# Nanobody design against a DUF2624 domain-containing protein from Bacillaceae

Target sequence: MNEFTKRIMMNKLKELTAKEVLEYSQKFHLTISKTQAQAITNHLKNSKFDPTISEDRVKMFKKLAKITDMETANACQQLFQKLIKEYRIEHYFH

Starting nanobody, numbered sequentially along the chain: QWQLVESGGGLVQAGGSLRLSCTASGFTLSNYINGWYRQTAGNEREWVAFIFRRGTTDYADSVKGRFTISRDNAKNTVYLQMNSLKPEDTAVYYCATFEDYPLSFSVKVAYWGQGTPVTVSS

Computed backbone of the complex, before any changes:
Amino acid sequence: MNEFTKRIMMNKLKELTAKEVLEYSQKFHLTISKTQAQAITNHLKNSKFDPTISEDRVKMFKKLAKITDMETANACQQLFQKLIKEYRIEHYFH
Amino acid sequence: QWQLVESGGGLVQAGGSLRLSCTASGFTLSNYINGWYRQTAGNEREWVAFIFRRGTTDYADSVKGRFTISRDNAKNTVYLQMNSLKPEDTAVYYCATFEDYPLSFSVKVAYWGQGTPVTVSS
Repeated sequence: MNEFTKRIMMNKLKELTAKEVLEYSQKFHLTISKTQAQAITNHLKNSKFDPTISEDRVKMFKKLAKITDMETANACQQLFQKLIKEYRIEHYFH
Repeated sequence: QWQLVESGGGLVQAGGSLRLSCTASGFTLSNYINGWYRQTAGNEREWVAFIFRRGTTDYADSVKGRFTISRDNAKNTVYLQMNSLKPEDTAVYYCATFEDYPLSFSVKVAYWGQGTPVTVSS
């Protein structure tokens, strides 16, 4: 994945709102609370990582679990997997 | 009818400044990702700057620190303030609005402006 595409992705993640997370969770039949959605989006906004690199994603999820809980981190991971399938972008993620 | 109209281009001496404007009609700019591209003769359009729906910005390395993208939502207008201009900045500058697919990494321009030429003389 080129640097331009990564920049677009990171900026979109930084702008993701808790309302949007809740809307996607309902679409994908995931149980995500408003508090969890706020924690997820705050963490994404404040993080620097390459979401296409598995090691960076694992670090991001581990940090989220530490500052919140494992349930929130698992919800974020499930949402991520559903979103990349919905938009057919799995091939960018390793 | 959806339109993007650029203005502000022209001839300027190296080291000078220009401000480009892009006004949208028929839609609200802040609902989309907006950007500036530029094109020199014989080359593909290259991105210059982006402003995202909620105001996050990003710049090509060649213009960082010299160019600033901004948006005035009340005027439905995106600006590119170009300072410390170099002859290498000579190009036709295009305003662009993107299809906004959440978490999409495919960048597809939905609308282009007509272009505004900028010439930087040495």

All structures and binding effects described here were computed rather than measured, so however plausible, they remain predictions.

## CDR3 and CDR1

Changing tyrosine 101 to arginine in CDR3 left predicted binding about level with the starting nanobody, which remained the template (the best design so far). Both residues hydrogen-bonded to target Lys12 through the backbone, which may explain why the side chain mattered little.

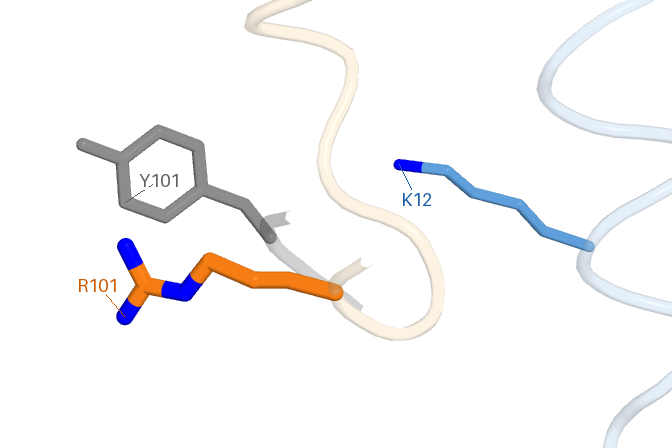
Tyrosine 101 (gray) to arginine (orange), with target Lys12 in blue. These views use one predicted model apiece and draw its polar contacts as dashes; the text goes by what most predictions agree on, which may be fewer bonds.

Proline 102 to alanine, also in CDR3, was predicted to be tolerated without benefit and was not kept. Proline had rested against target Tyr87, whereas alanine met target Tyr24, trading one aromatic neighbor for another.

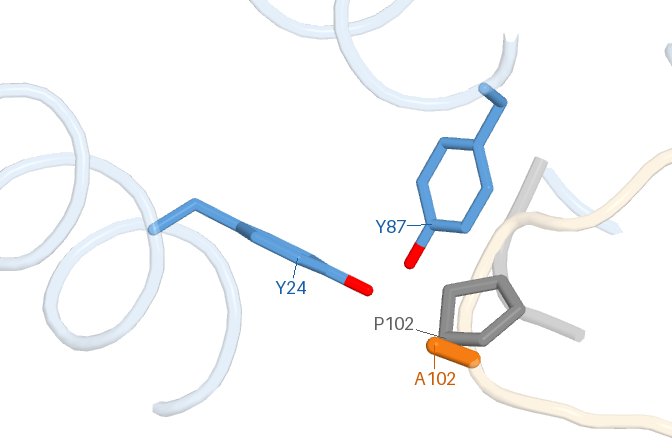
Proline 102 to alanine, with target Tyr24 and Tyr87.

In CDR1, leucine 29 to valine was computed to be unfavorable and was dropped. Neither residue had a steady target contact, so any effect was probably indirect. Elsewhere, binder Tyr59 lost its backbone hydrogen bond to target Arg7.

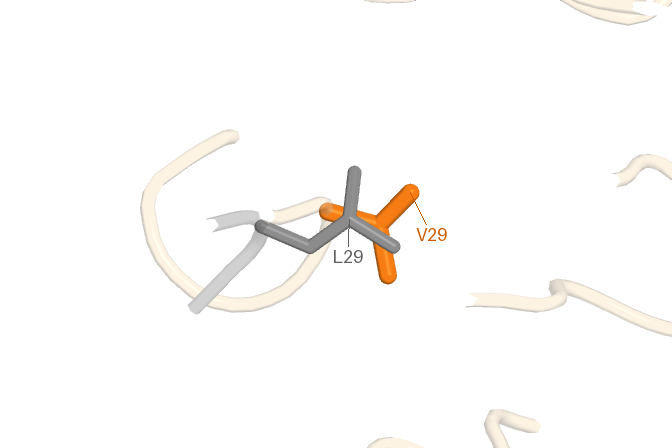
Leucine 29 to valine, with no target residue near enough to draw.

Serine 106 to aspartate in CDR3 was computed to be neutral, and the template stood. Serine had no steady partner, and aspartate only grazed target Tyr92.

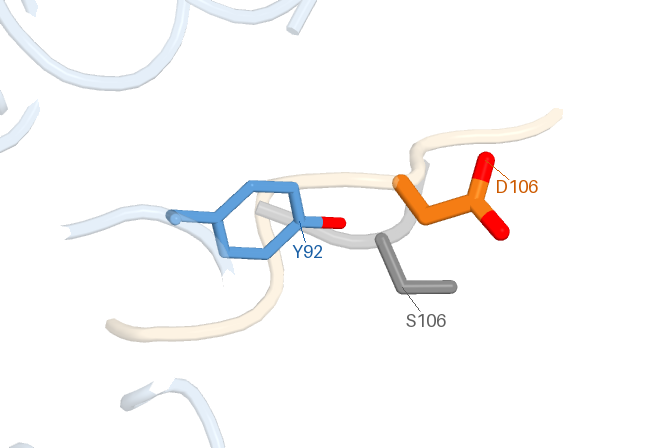
Serine 106 to aspartate, with target Tyr92.

A design combining isoleucine 33 to leucine in CDR1 with tyrosine 101 to arginine and phenylalanine 105 to proline in CDR3 was predicted to bind more tightly and became the template. Position 33 lost a marginal contact with target Lys12, while Arg101 now lay against target Tyr87. Pro105 retained target Thr5, Met9 and Tyr92 but gave up Ile89 and Phe93. Its compact ring may have steadied the loop, although this design could not apportion the gain among the substitutions.

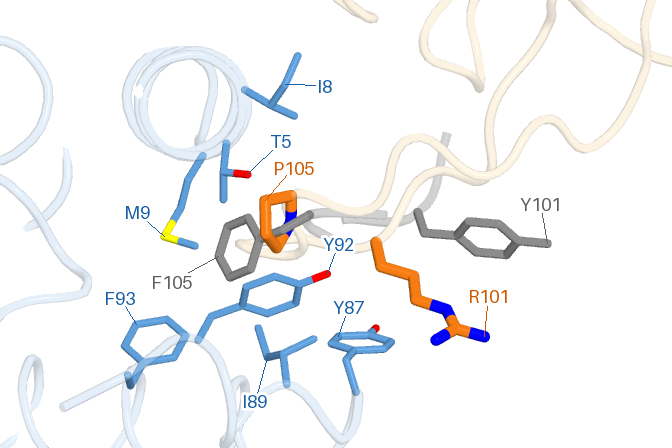
Phenylalanine 105 to proline and tyrosine 101 to arginine, with target residues including Thr5, Met9, Tyr87 and Tyr92.

## CDR2 at target Glu15 and Glu20

With arginine 53 to tyrosine, the nanobody was expected to be a weaker binder, so arginine stayed. The backbone hydrogen bond to target Glu15 survived, but the uncharged ring could not replace the salt bridge to target Glu20, a likely cause of the decline.

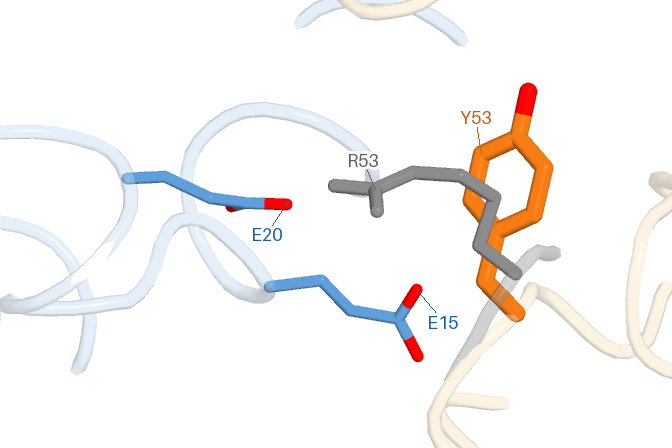
Arginine 53 to tyrosine, with target Glu15 and Glu20.

## CDR3 against the target helices

Proline 102 to glycine was predicted to be advantageous and was carried forward. Proline had contacted target Tyr24 and Tyr87; glycine instead took over the backbone hydrogen bond to target Lys12 from binder Arg101. Next door, binder Leu103 left target Leu13 and gained Lys12, Leu16 and Tyr24. Glycine's small size and backbone freedom plausibly let the leucine settle there.

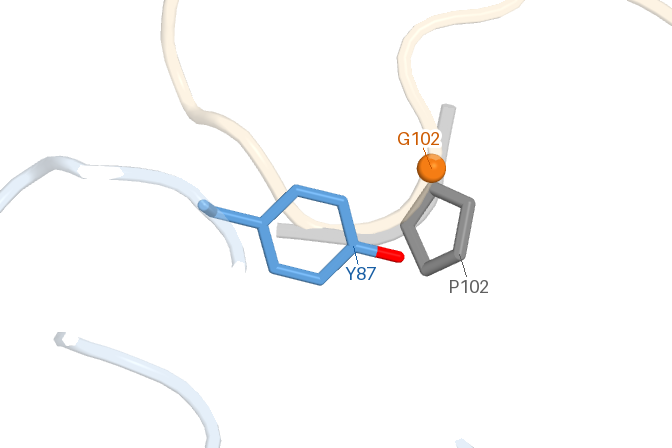
Proline 102 to glycine near target Tyr87, with the old binder superposed on the new pose.

Serine 106 to aspartate, made on this template, was computed to be favorable and was adopted. Where serine still had no steady contact, aspartate lay against target Tyr92 and hydrogen-bonded to it. The same substitution had been neutral earlier, which suggests that the intervening changes brought the carboxylate within reach of the tyrosine hydroxyl.

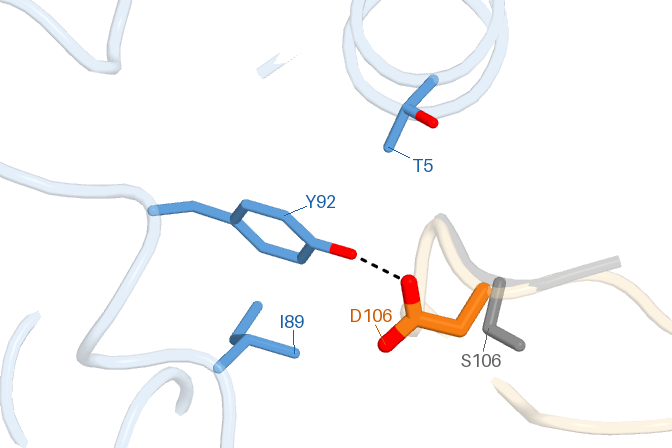
Serine 106 to aspartate, with target Thr5, Ile89 and Tyr92.

Leucine 103 to phenylalanine made the design less likely to bind, by the model, and was discarded. The ring kept contact with target Lys12 and Tyr87 and reached Leu13, but lost Leu16, Tyr24, Leu83 and the backbone hydrogen bond to Tyr87. A branched aliphatic side chain apparently fitted this largely hydrophobic site better than a flat ring.

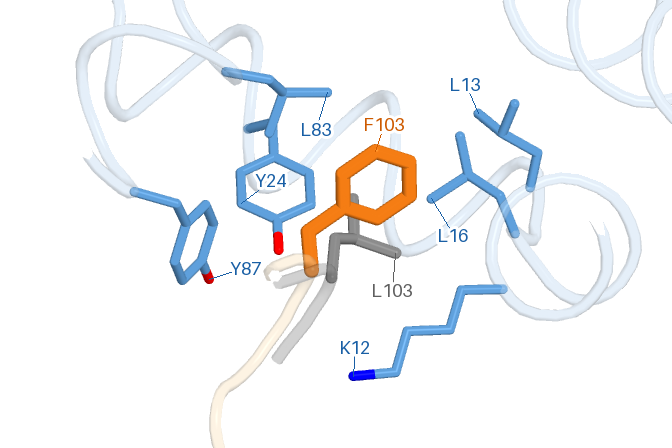
Leucine 103 to phenylalanine, with target Lys12, Leu13, Leu16, Tyr24, Leu83 and Tyr87.

Serine 104 to tyrosine was predicted to be severely damaging and was not retained. Tyrosine preserved serine's contacts with target Lys12 and Tyr87 and added Ile89. However, binder Asp106 lost its hold on target Tyr92, and binder Pro105 lost target Ile8, so the extra bulk probably displaced its neighbors.

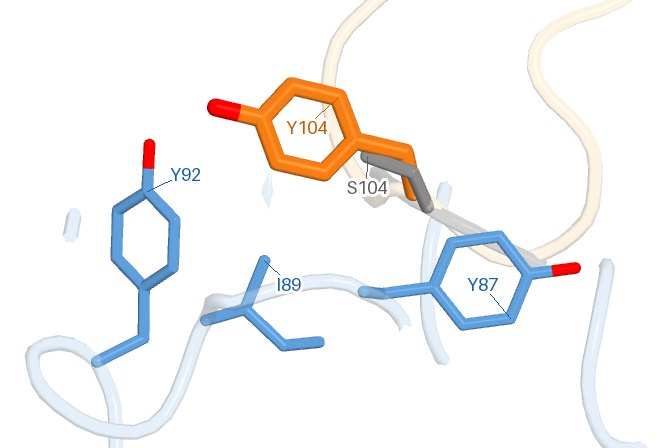
Serine 104 to tyrosine, with target Tyr87, Ile89 and Tyr92.

The design with glycine 102 to alanine was predicted to bind far more weakly, and glycine stayed. Alanine kept the backbone hydrogen bond to target Lys12 and touched target Tyr87, while binder Leu103 lost its packing against that tyrosine. Since alanine had earlier matched proline, the advantage seemed to lie in having no side chain here.

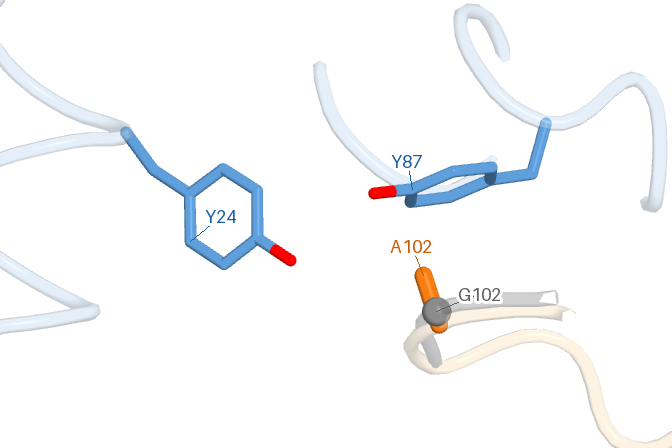
Glycine 102 to alanine, with target Tyr24 and Tyr87.

Together, threonine 56 to asparagine in CDR2, leucine 103 to tryptophan and proline 105 to isoleucine were computed to be highly unfavorable, and none was kept. Asn56 hydrogen-bonded to target Asn11 in place of threonine's side-chain bond to Glu15. Trp103 added target Leu13 and a hydrogen bond to Tyr24 but lost the backbone bond to Tyr87, and Ile105 lacked proline's contacts with target Ile8 and Ile89. No single substitution could be blamed.

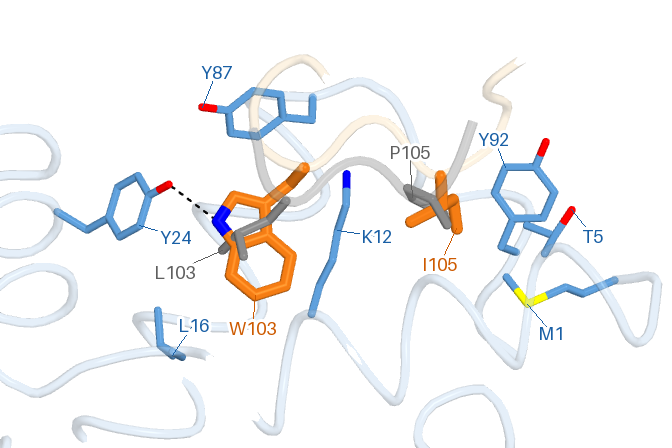
Leucine 103 to tryptophan and proline 105 to isoleucine, with target residues including Thr5, Tyr24, Tyr87 and Tyr92.

On its own, proline 105 to phenylalanine was expected to give a much weaker binder, leaving the template unchanged. Phenylalanine held target Met9 and Ile89 and reached Lys12, but lost Thr5, Ile8 and Tyr92. This reversal showed that the template depended on proline, perhaps for both its compact shape and its constraint on the loop.

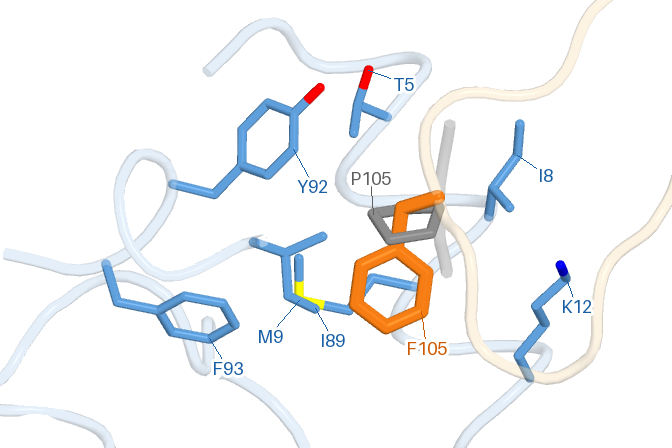
Proline 105 to phenylalanine, with target residues including Thr5, Ile8, Met9, Ile89 and Tyr92.

## Around target Phe4 and Ile8

Valine 107 to tyrosine in CDR3 was predicted to be tolerated but no better, and valine stayed. Tyrosine extended the contact from target Ile8 to Phe4 and Thr5. Losses elsewhere, including binder Tyr59's backbone hydrogen bond to target Arg7, may have offset this.

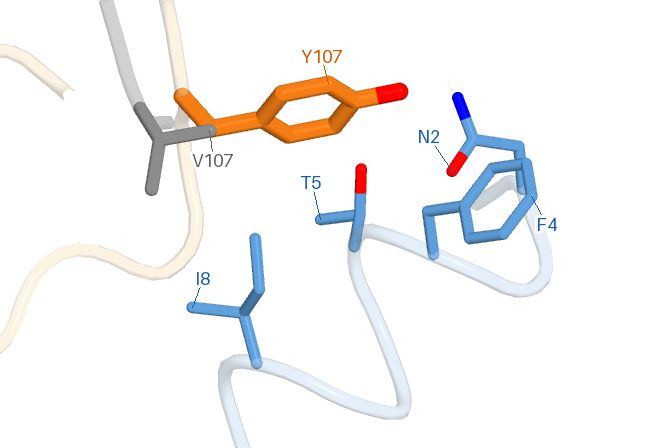
Valine 107 to tyrosine, with target Asn2, Phe4, Thr5 and Ile8.

Phenylalanine 50 to leucine in CDR2 made the nanobody more likely to bind, by the model, and entered the template. Leucine kept target Phe4 and gave up Ile8, while binder Phe98 in CDR3 gained contact with Phe4. The smaller side chain may have left room for those rings to meet.

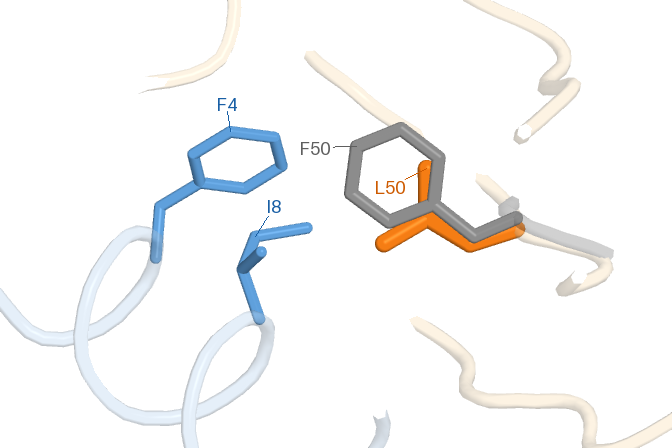
Phenylalanine 50 to leucine, with target Phe4 and Ile8.

## CDR2 and CDR3 together

The combination of arginine 53 to proline, threonine 56 to serine and proline 105 to phenylalanine was predicted to be very damaging and was set aside. Pro53 lost both the salt bridge to target Glu20 and the backbone hydrogen bond to Glu15. Ser56 kept its bonds to target Glu15 but lost Asn11, and Phe105 lost target Thr5 and Tyr92. Phenylalanine 105 had already been costly alone, though its share here was not isolated.

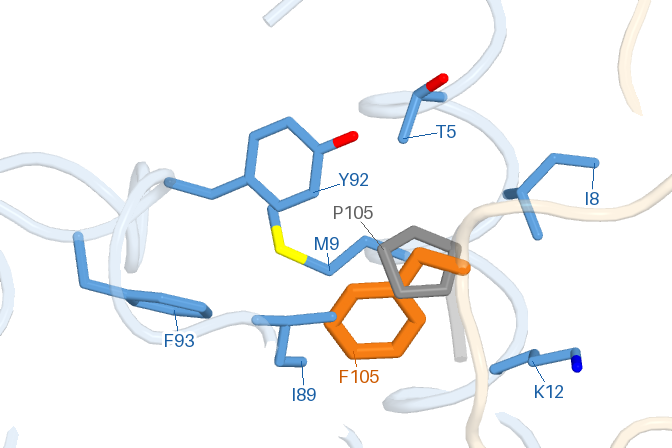
Proline 105 to phenylalanine, with target residues including Thr5, Met9, Ile89 and Tyr92.

A design carrying arginine 53 to tyrosine, phenylalanine 98 to tryptophan and leucine 103 to asparagine was predicted to bind far more weakly and was dropped. It could not be placed reliably on the target, so its new contacts were unknown. The substitutions removed the charge facing target Glu20, enlarged the ring beside target Phe4 and put a polar amide where leucine had met target Leu16 and Leu83; any of these could have contributed.

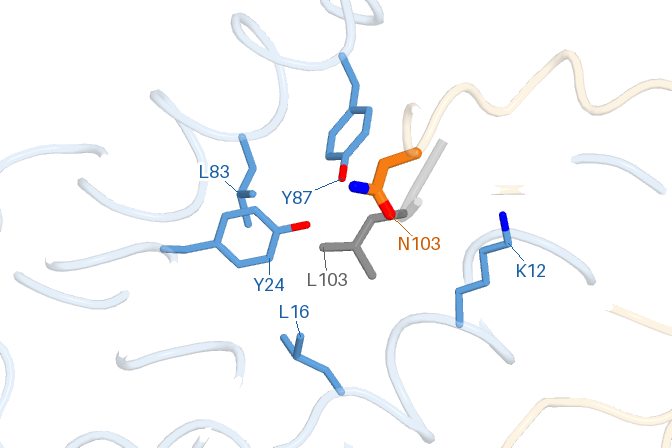
Leucine 103 to asparagine, superposed on the earlier design's pose, with target Lys12, Leu16, Tyr24, Leu83 and Tyr87.

## The whole interface

The best design carried Leu33, Leu50, Arg101, Gly102, Pro105 and Asp106. It was predicted to bind far more tightly than the starting nanobody, with a confidently modelled interface.

Its sequence: QWQLVESGGGLVQAGGSLRLSCTASGFTLSNYLNGWYRQTAGNEREWVALIFRRGTTDYADSVKGRFTISRDNAKNTVYLQMNSLKPEDTAVYYCATFEDRGLSPDVKVAYWGQGTPVTVSS

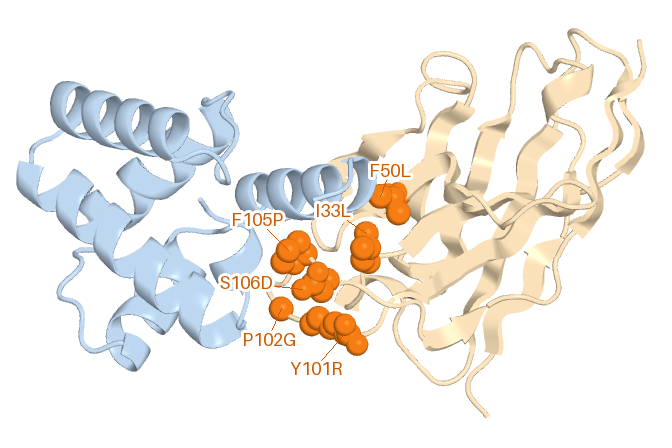
The final complex, with the target pale blue, the binder pale orange and side chains that differ from the start as orange spheres.

In CDR3, the predictions favored a compact stretch: glycine at 102, leucine at 103 against target Leu16, Tyr24, Leu83 and Tyr87, a small serine at 104, and proline at 105 against target Thr5, Met9, Ile89 and Tyr92. With that loop in place, they favored aspartate at 106 as a hydrogen-bond partner for target Tyr92.

In CDR2, they favored leucine over phenylalanine at 50, beside target Phe4, and a positively charged arginine at 53, opposite target Glu20. Binder residues 53 to 56 also made backbone hydrogen bonds to target Glu15. Binder Trp47 and Phe52 lay along the target's N-terminal helix, and binder Asp58 and Asp61 paired with target Arg7, though these aromatic and acidic residues were never varied.

The predictions disfavored a side chain at 102, aromatic rings at 103 to 105, loss of the charge at 53 and shortening of binder Leu29. Larger side chains that reached more of the target brought no predicted gain when other binder residues lost their contacts.